Side-chain substitutions in a minibinder against Prp

The target is the ribosomal processing cysteine protease Prp, from Bacillota.

Target sequence: MITVTLQRCPSGYIRRFTATGHSGYGEQGADIICAAVSAIAQTTIGSLQDLAGLSPDFALEDGHIWCQTSDPDDMAPEQYKIARTLTDSFALGCLQIQQSYGKKYVSVKEAIFT

Starting binder sequence: SREETRARIRQYADELRRLVEEVRRALPNDSRGRVWPGEARVAISTAEDFLRAFGDVDDVDEEAFERFAPDALFVAPIIMAILRRILRMANQ

Predicted complex (target, then binder):
Amino acid sequence: MITVTLQRCPSGYIRRFTATGHSGYGEQGADIICAAVSAIAQTTIGSLQDLAGLSPDFALEDGHIWCQTSDPDDMAPEQYKIARTLTDSFALGCLQIQQSYGKKYVSVKEAIFT
Amino acid sequence: SREETRARIRQYADELRRLVEEVRRALPNDSRGRVWPGEARVAISTAEDFLRAFGDVDDVDEEAFERFAPDALFVAPIIMAILRRILRMANQ
């Protein structure tokens, strides 16, 4: 099982996301779902860099991915719109996987960024 | 059809194996440090997760194939794009 945690500012902006867990389940379906979550997390980080022009703090480790985006006050309005859209897209992708396969494979949790 | 899907997944698996090898060969040549080792390691690990599941598509259980083949077809090009981006960064 993979746990995805979305840490949101009061505005709803996802300031930090974390994906933890592994496919050590031995089931072939678990491996492909693990690859999917990892791929959209990596794509989101790359898009924050390439499309929003940001330098997010992140770590990419086996079984543990996290990303913390810039403070909204430190971004141009256009950068903020792109970053918010990208992190919302990541959240939607994880929720679609959870809906399709159940919380046994992916569990999305909400938290407040402080 | 099933056979077309198996052929496509087989093609993707072969391409992913090739890309993983290319990334591994390119990283020692990234003298300017344009690719973080963690980025390459996780991208390779992501490709290896796919290959564990669908690397030998003819050996995939039929029920698992029916359920997860659409996801395999969807996710493989994304993993390829990630690996290709790492190759571009390492070769700049």

All structures and binding outcomes here are computed predictions, not measurements.

The first trial takes the starting binder as its template and makes the substitution A53R in helix 2. With A53R, predicted binding weakens sharply. The original alanine rests against target Q28, whereas the arginine variant cannot be placed on the target with confidence. A long, charged side chain may simply not fit here.

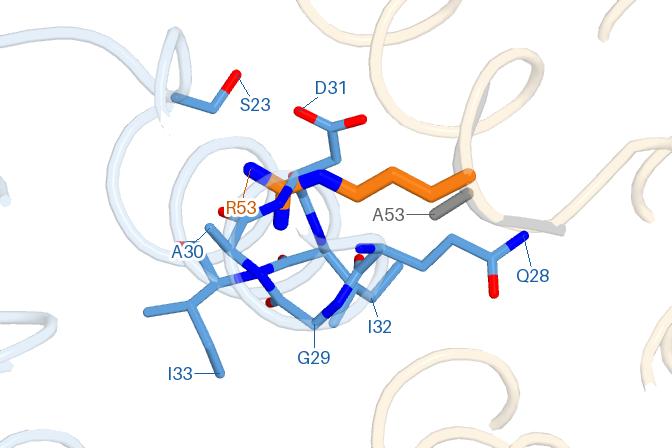
A53R laid onto the earlier design's pose, with the old side chain gray, the new one orange and target residues, including Q28, D31 and I32, blue. Only one of the repeated predictions is pictured each time, with dashes for its possible hydrogen bonds; some don't hold up in repeat predictions, and the text doesn't count them.

Should A53E be made instead, recognition of the target is predicted to deteriorate severely. Again no reliable complex emerges. Since both charges fail where alanine meets target Q28, the likelier problem is size, or burying a charge of either sign. The template keeps A53.

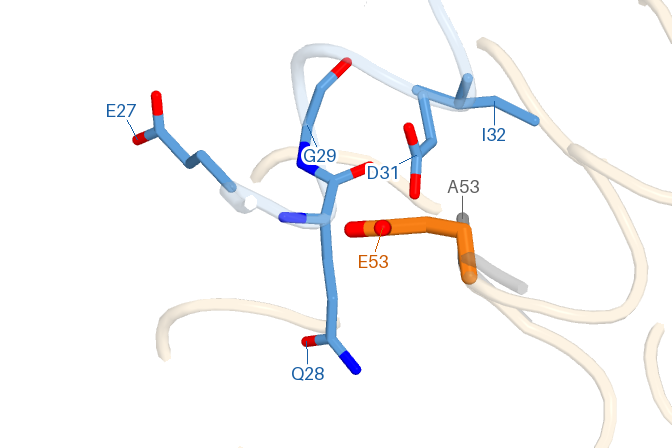
A53E laid onto the earlier design's pose, near target Q28, D31 and I32.

Predicted affinity for the F68I variant, altered in helix 3, goes down steeply. The phenylalanine lies against target G29, I32, I33 and Y101, and with isoleucine the binding mode becomes uncertain. Both side chains are hydrophobic, which suggests that this patch needs the reach and flat face of the ring.

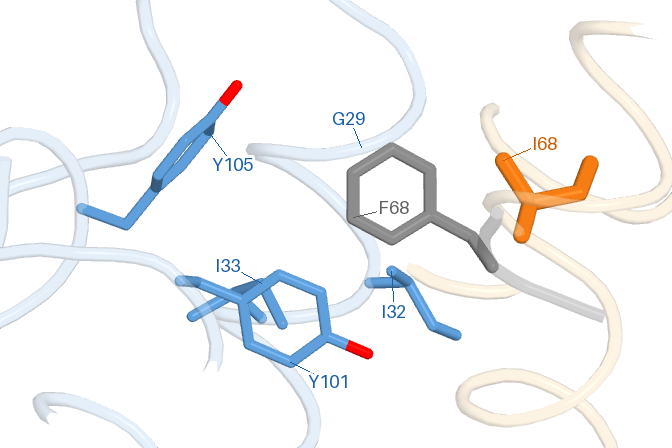
F68I laid onto the earlier design's pose, near target G29, I32, I33 and Y101.

A change is made to helix 2 of the binder: E39M. The predicted outcome for binding is a decline. The glutamate contacts target F58 and L60, strand residues that might seem good partners for methionine. The variant has no dependable placement, however, so its contacts cannot explain the loss.

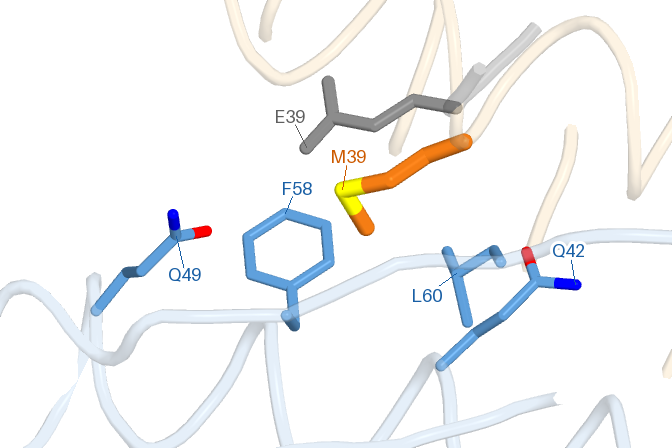
E39M with target Q42, Q49, F58 and L60.

Against the template, D71Y in helix 3 likely ties on predicted binding. The aspartate touches target Y101 and forms a hydrogen bond to it. Tyrosine gives up that bond while spreading over target I33, A36, I97 and Y101. Elsewhere, binder A53 and F54 gain contacts, and binder R85 loses its hydrogen bond to target Q49. Gains and losses may cancel, and the substitution is not kept.

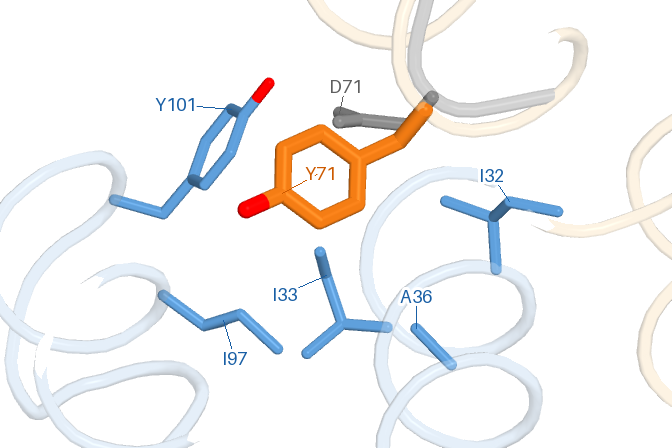
D71Y with target I33, A36, I97 and Y101.

Our calculations indicate that S45T, in helix 2, disfavors complex formation with the target. The serine makes a hydrogen bond to target D62. Threonine still has a hydroxyl, yet the variant yields no trustworthy complex. Its extra methyl group may crowd the site or turn the hydroxyl away.

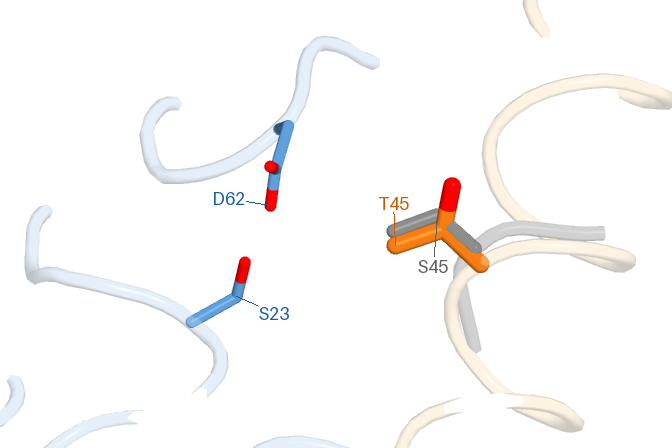
S45T with target S23 and D62.

With V42A, in helix 2, predicted binding improves. The valine touches target Q42, L60 and E61, and alanine keeps only L60. Meanwhile binder T46 reaches target A39, and binder A53 and F54 reach target I32, although some contacts go, including the hydrogen bond from T46 to target S38. A smaller side chain plausibly lets the helix settle more snugly. This variant becomes the template.

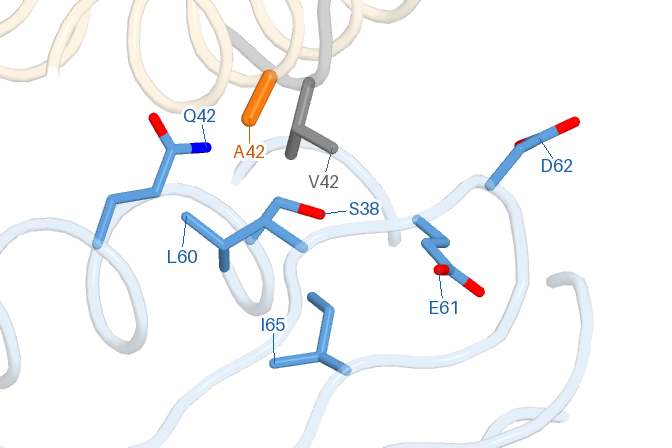
V42A with target Q42, L60, E61 and their neighbors.

Should A64E be made in helix 3, recognition of the target is expected to deteriorate. Alanine only grazes target Q28, and glutamate does little more, brushing target Q28 and G29. It may bring a charge to the interface with no partner to offset it. Binder R85 also loses its bond to target Q49, but D71Y loses that too and ties, so the cause is uncertain.

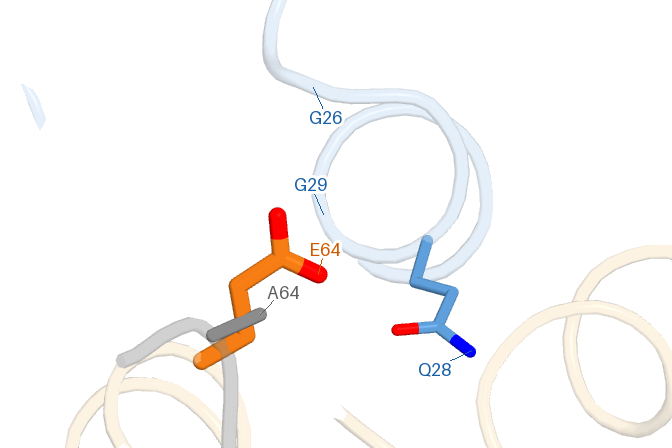
A64E with target G26, Q28 and G29.

Predicted affinity for the G38Q variant goes up by a wide margin. Glycine at this helix 2 position makes no consistent contact. Glutamine reaches the target strand, lying against F58 and forming a hydrogen bond to the backbone of L60. Further hydrogen bonds appear from the backbone of binder A42 to target Q42 and from binder T46 to target S38. The added reach probably helps, and replacing glycine may also steady the helix. G38Q joins V42A in the template.

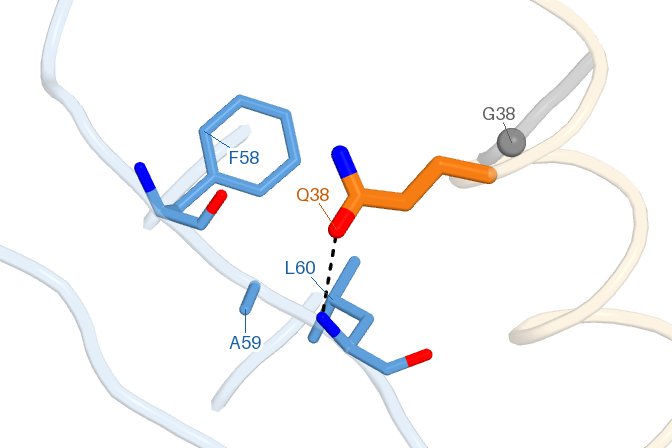
G38Q with target F58, A59 and L60.

A change is made to helix 2: T46A. The computed outcome for binding is a decline. Threonine sits against target A35, S38 and A39 and forms hydrogen bonds to target S38 and Q42. Alanine makes only glancing contact and has no hydroxyl. A new contact between binder I78 and target A39 apparently cannot replace that combination of close fit and polar bonding.

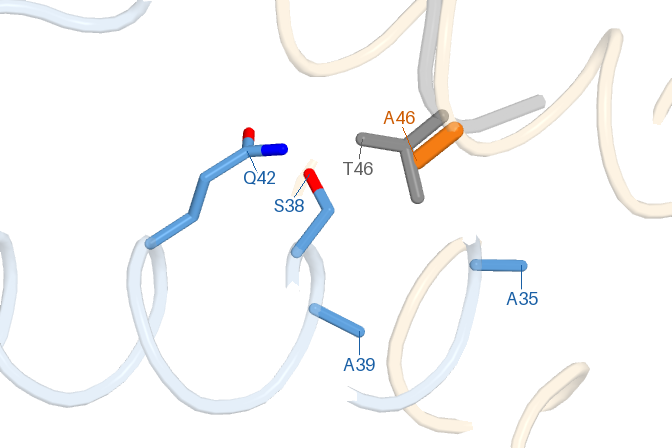
T46A with target A35, S38, A39 and Q42.

Against the template, the loop substitution V60Q likely loses heavily on predicted binding. Valine just brushes target Q28, and glutamine has no lasting contact, a small difference for so large an effect. The neighbors may tell more: binder D61 loses its backbone hydrogen bond to target Q28, and binder A64 loses contact with the same residue. Valine may therefore hold the loop in a shape that suits the target.

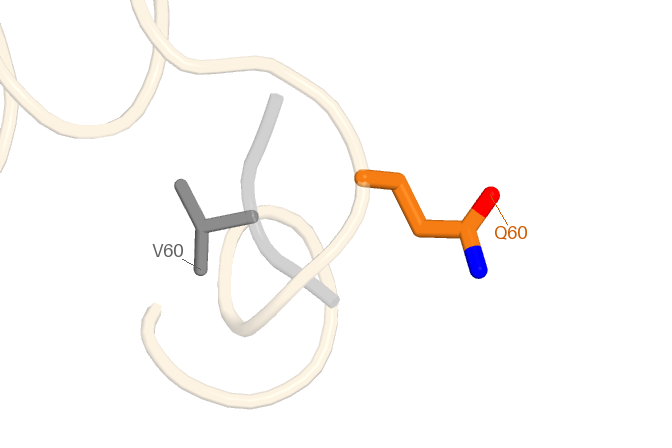
V60Q, with the old binder laid onto the new pose and no target residue near enough to draw.

Our calculations indicate that D71L favors complex formation with the target. In this template the aspartate touches target I32 and Y101, with a hydrogen bond to the latter. Leucine drops the bond, keeps both neighbors and adds target I33 and A36. A nonpolar side chain seems to suit this largely hydrophobic patch. The tie for tyrosine suggests that size and shape matter too, although that trial uses a different template. D71L is carried forward.

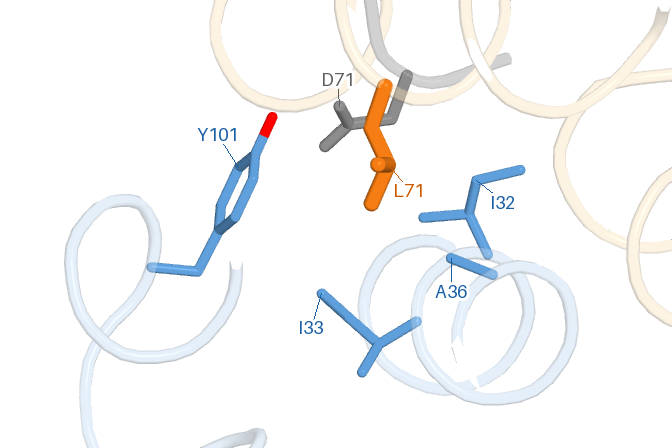
D71L with target I32, I33, A36 and Y101.

With Q38M, modelled binding holds about steady. Glutamine now lies along target F58, A59 and L60 and bonds to the L60 backbone, while methionine retains only the F58 and A59 contacts. The hydrogen bond thus appears dispensable when another long, helix-friendly side chain covers the strand. The template keeps Q38.

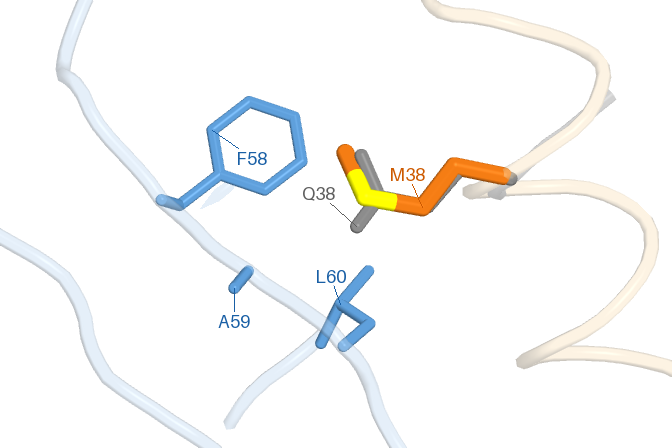
Q38M with target F58, A59 and L60.

Should F68I be made in the present template, recognition of the target is predicted to deteriorate. This time the complex can be examined. Phenylalanine spans target G29, I32, I33, Y101 and Y105, whereas isoleucine reaches only G29 and I32. Binder R67 also loses its hydrogen bond to the backbone of target Y101. Both F68I trials suggest that the ring is needed to bridge this patch.

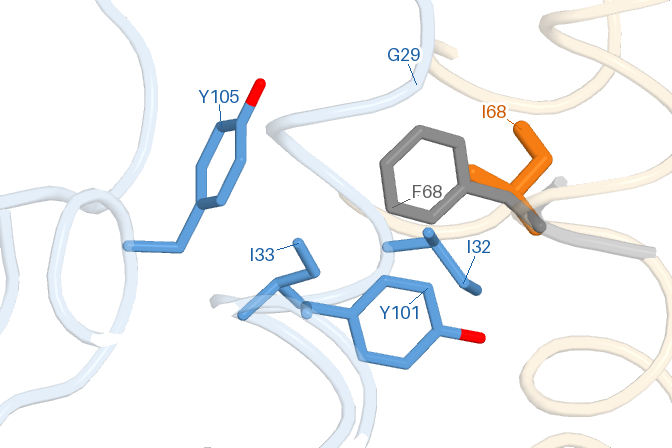
F68I with target G29, I32, I33, Y101 and Y105.

Predicted affinity for the F54I variant, altered in helix 2, goes down. Either side chain touches target I32, so the direct contact does not explain the result. Along the same helix, binder T46 loses target A39 and binder D49 loses target A35. The larger ring may help position helix 2 as a whole.

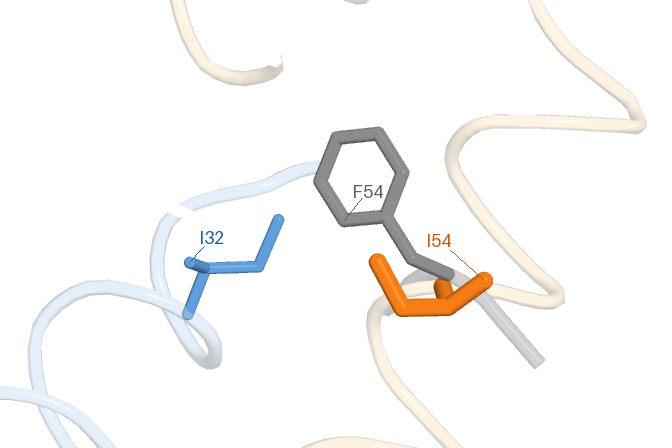
F54I with target I32.

A change is made to helix 3: I78Y. The predicted outcome for binding is essentially no change. Isoleucine contacts target A39, and tyrosine instead contacts target T43, one helical turn along. This looks like an even trade at a position with room to spare, and I78 stays.

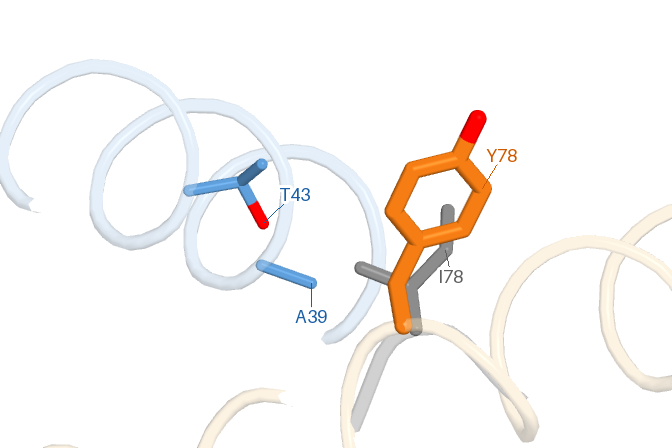
I78Y with target A39 and T43.

Against the template, D49S in helix 2 likely ties on computed binding. The aspartate rests on target A35 but lies near another negative charge, target D31. Serine keeps the A35 contact and removes that pairing. The repulsion may be weak, perhaps because binder R52 forms a salt bridge with target D31. The template is unchanged.

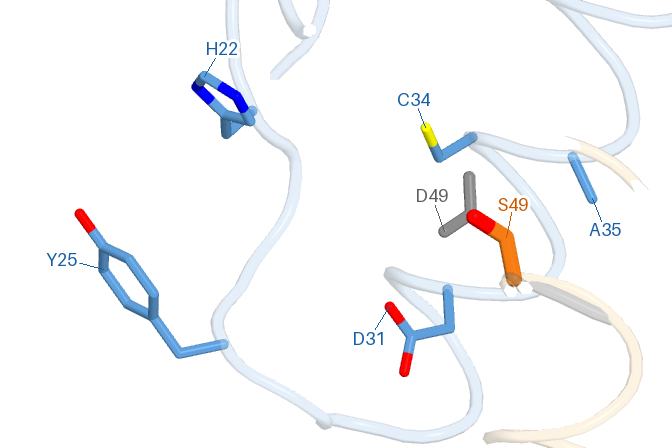
D49S with target D31, A35 and their neighbors.

Our calculations indicate that A72T, in helix 3, is roughly neutral toward complex formation. Both alanine and threonine touch target I32. Binder V75 gains contact with that residue as binder A53 loses it, so the extra bulk seems only to redistribute the packing. A72 is retained.

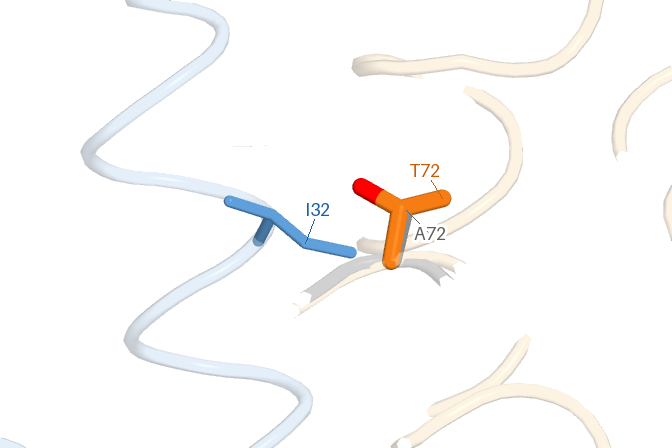
A72T with target I32.

With V75R, also in helix 3, predicted binding weakens greatly. Valine sits against target A36, and the arginine variant finds no convincing placement. A long, charged side chain probably cannot be accommodated where the two helices meet through small nonpolar residues.

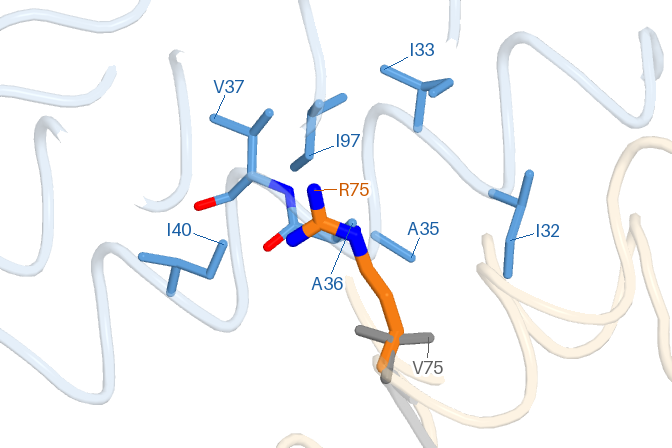
V75R laid onto the earlier design's pose, near target I32, A36, I40 and I97.

The best design overall carries V42A, G38Q and D71L. Its predicted binding is far better than that of the starting binder, and its interface is modelled with confidence.

Final binder sequence: SREETRARIRQYADELRRLVEEVRRALPNDSRGRVWPQEARAAISTAEDFLRAFGDVDDVDEEAFERFAPLALFVAPIIMAILRRILRMANQ

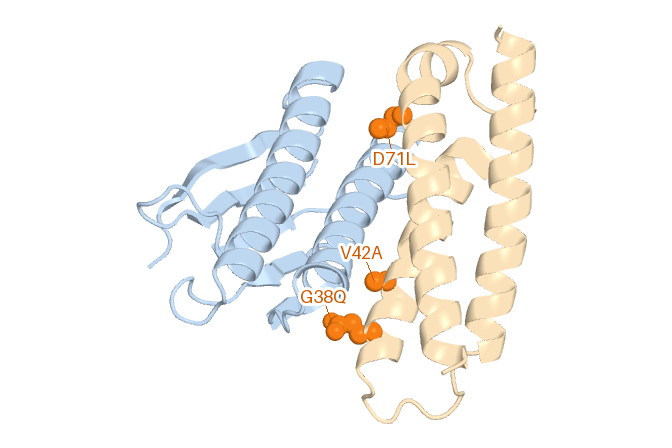
The whole final complex, with the target pale blue, the binder pale orange and the side chains that differ from the start as orange spheres.

The predictions favor a binder that lays two helices along the helical stretch of Prp from Q28 to D50 and covers the patch around target I32, I33, A36 and Y101 with nonpolar side chains. On the binder, that means phenylalanine at 68, leucine at 71 and a compact hydrophobic residue such as valine at 75. Phenylalanine is also preferred at 54, beside target I32.

Along binder helix 2, they favor a long side chain at 38, either glutamine or methionine, to reach the target strand at F58, and alanine at 42 and 53. The binder's polar positions worth preserving are T46, bonded to target Q42, along with S45 and E39, though the reasons for those two are less clear. Valine at binder position 60 appears to support the loop beside target Q28. Salt bridges from binder R52 to target D31 and from binder R85 to target D50 are present in both the starting and final models, but no trial tests them.

Binder positions 49, 72 and 78 accept serine, threonine and tyrosine, respectively, with little predicted effect. The predictions argue against long charged residues at binder positions 53 and 75, glutamate at 64, glutamine at 60, isoleucine at 54 or 68, alanine at 46, threonine at 45 and methionine at 39.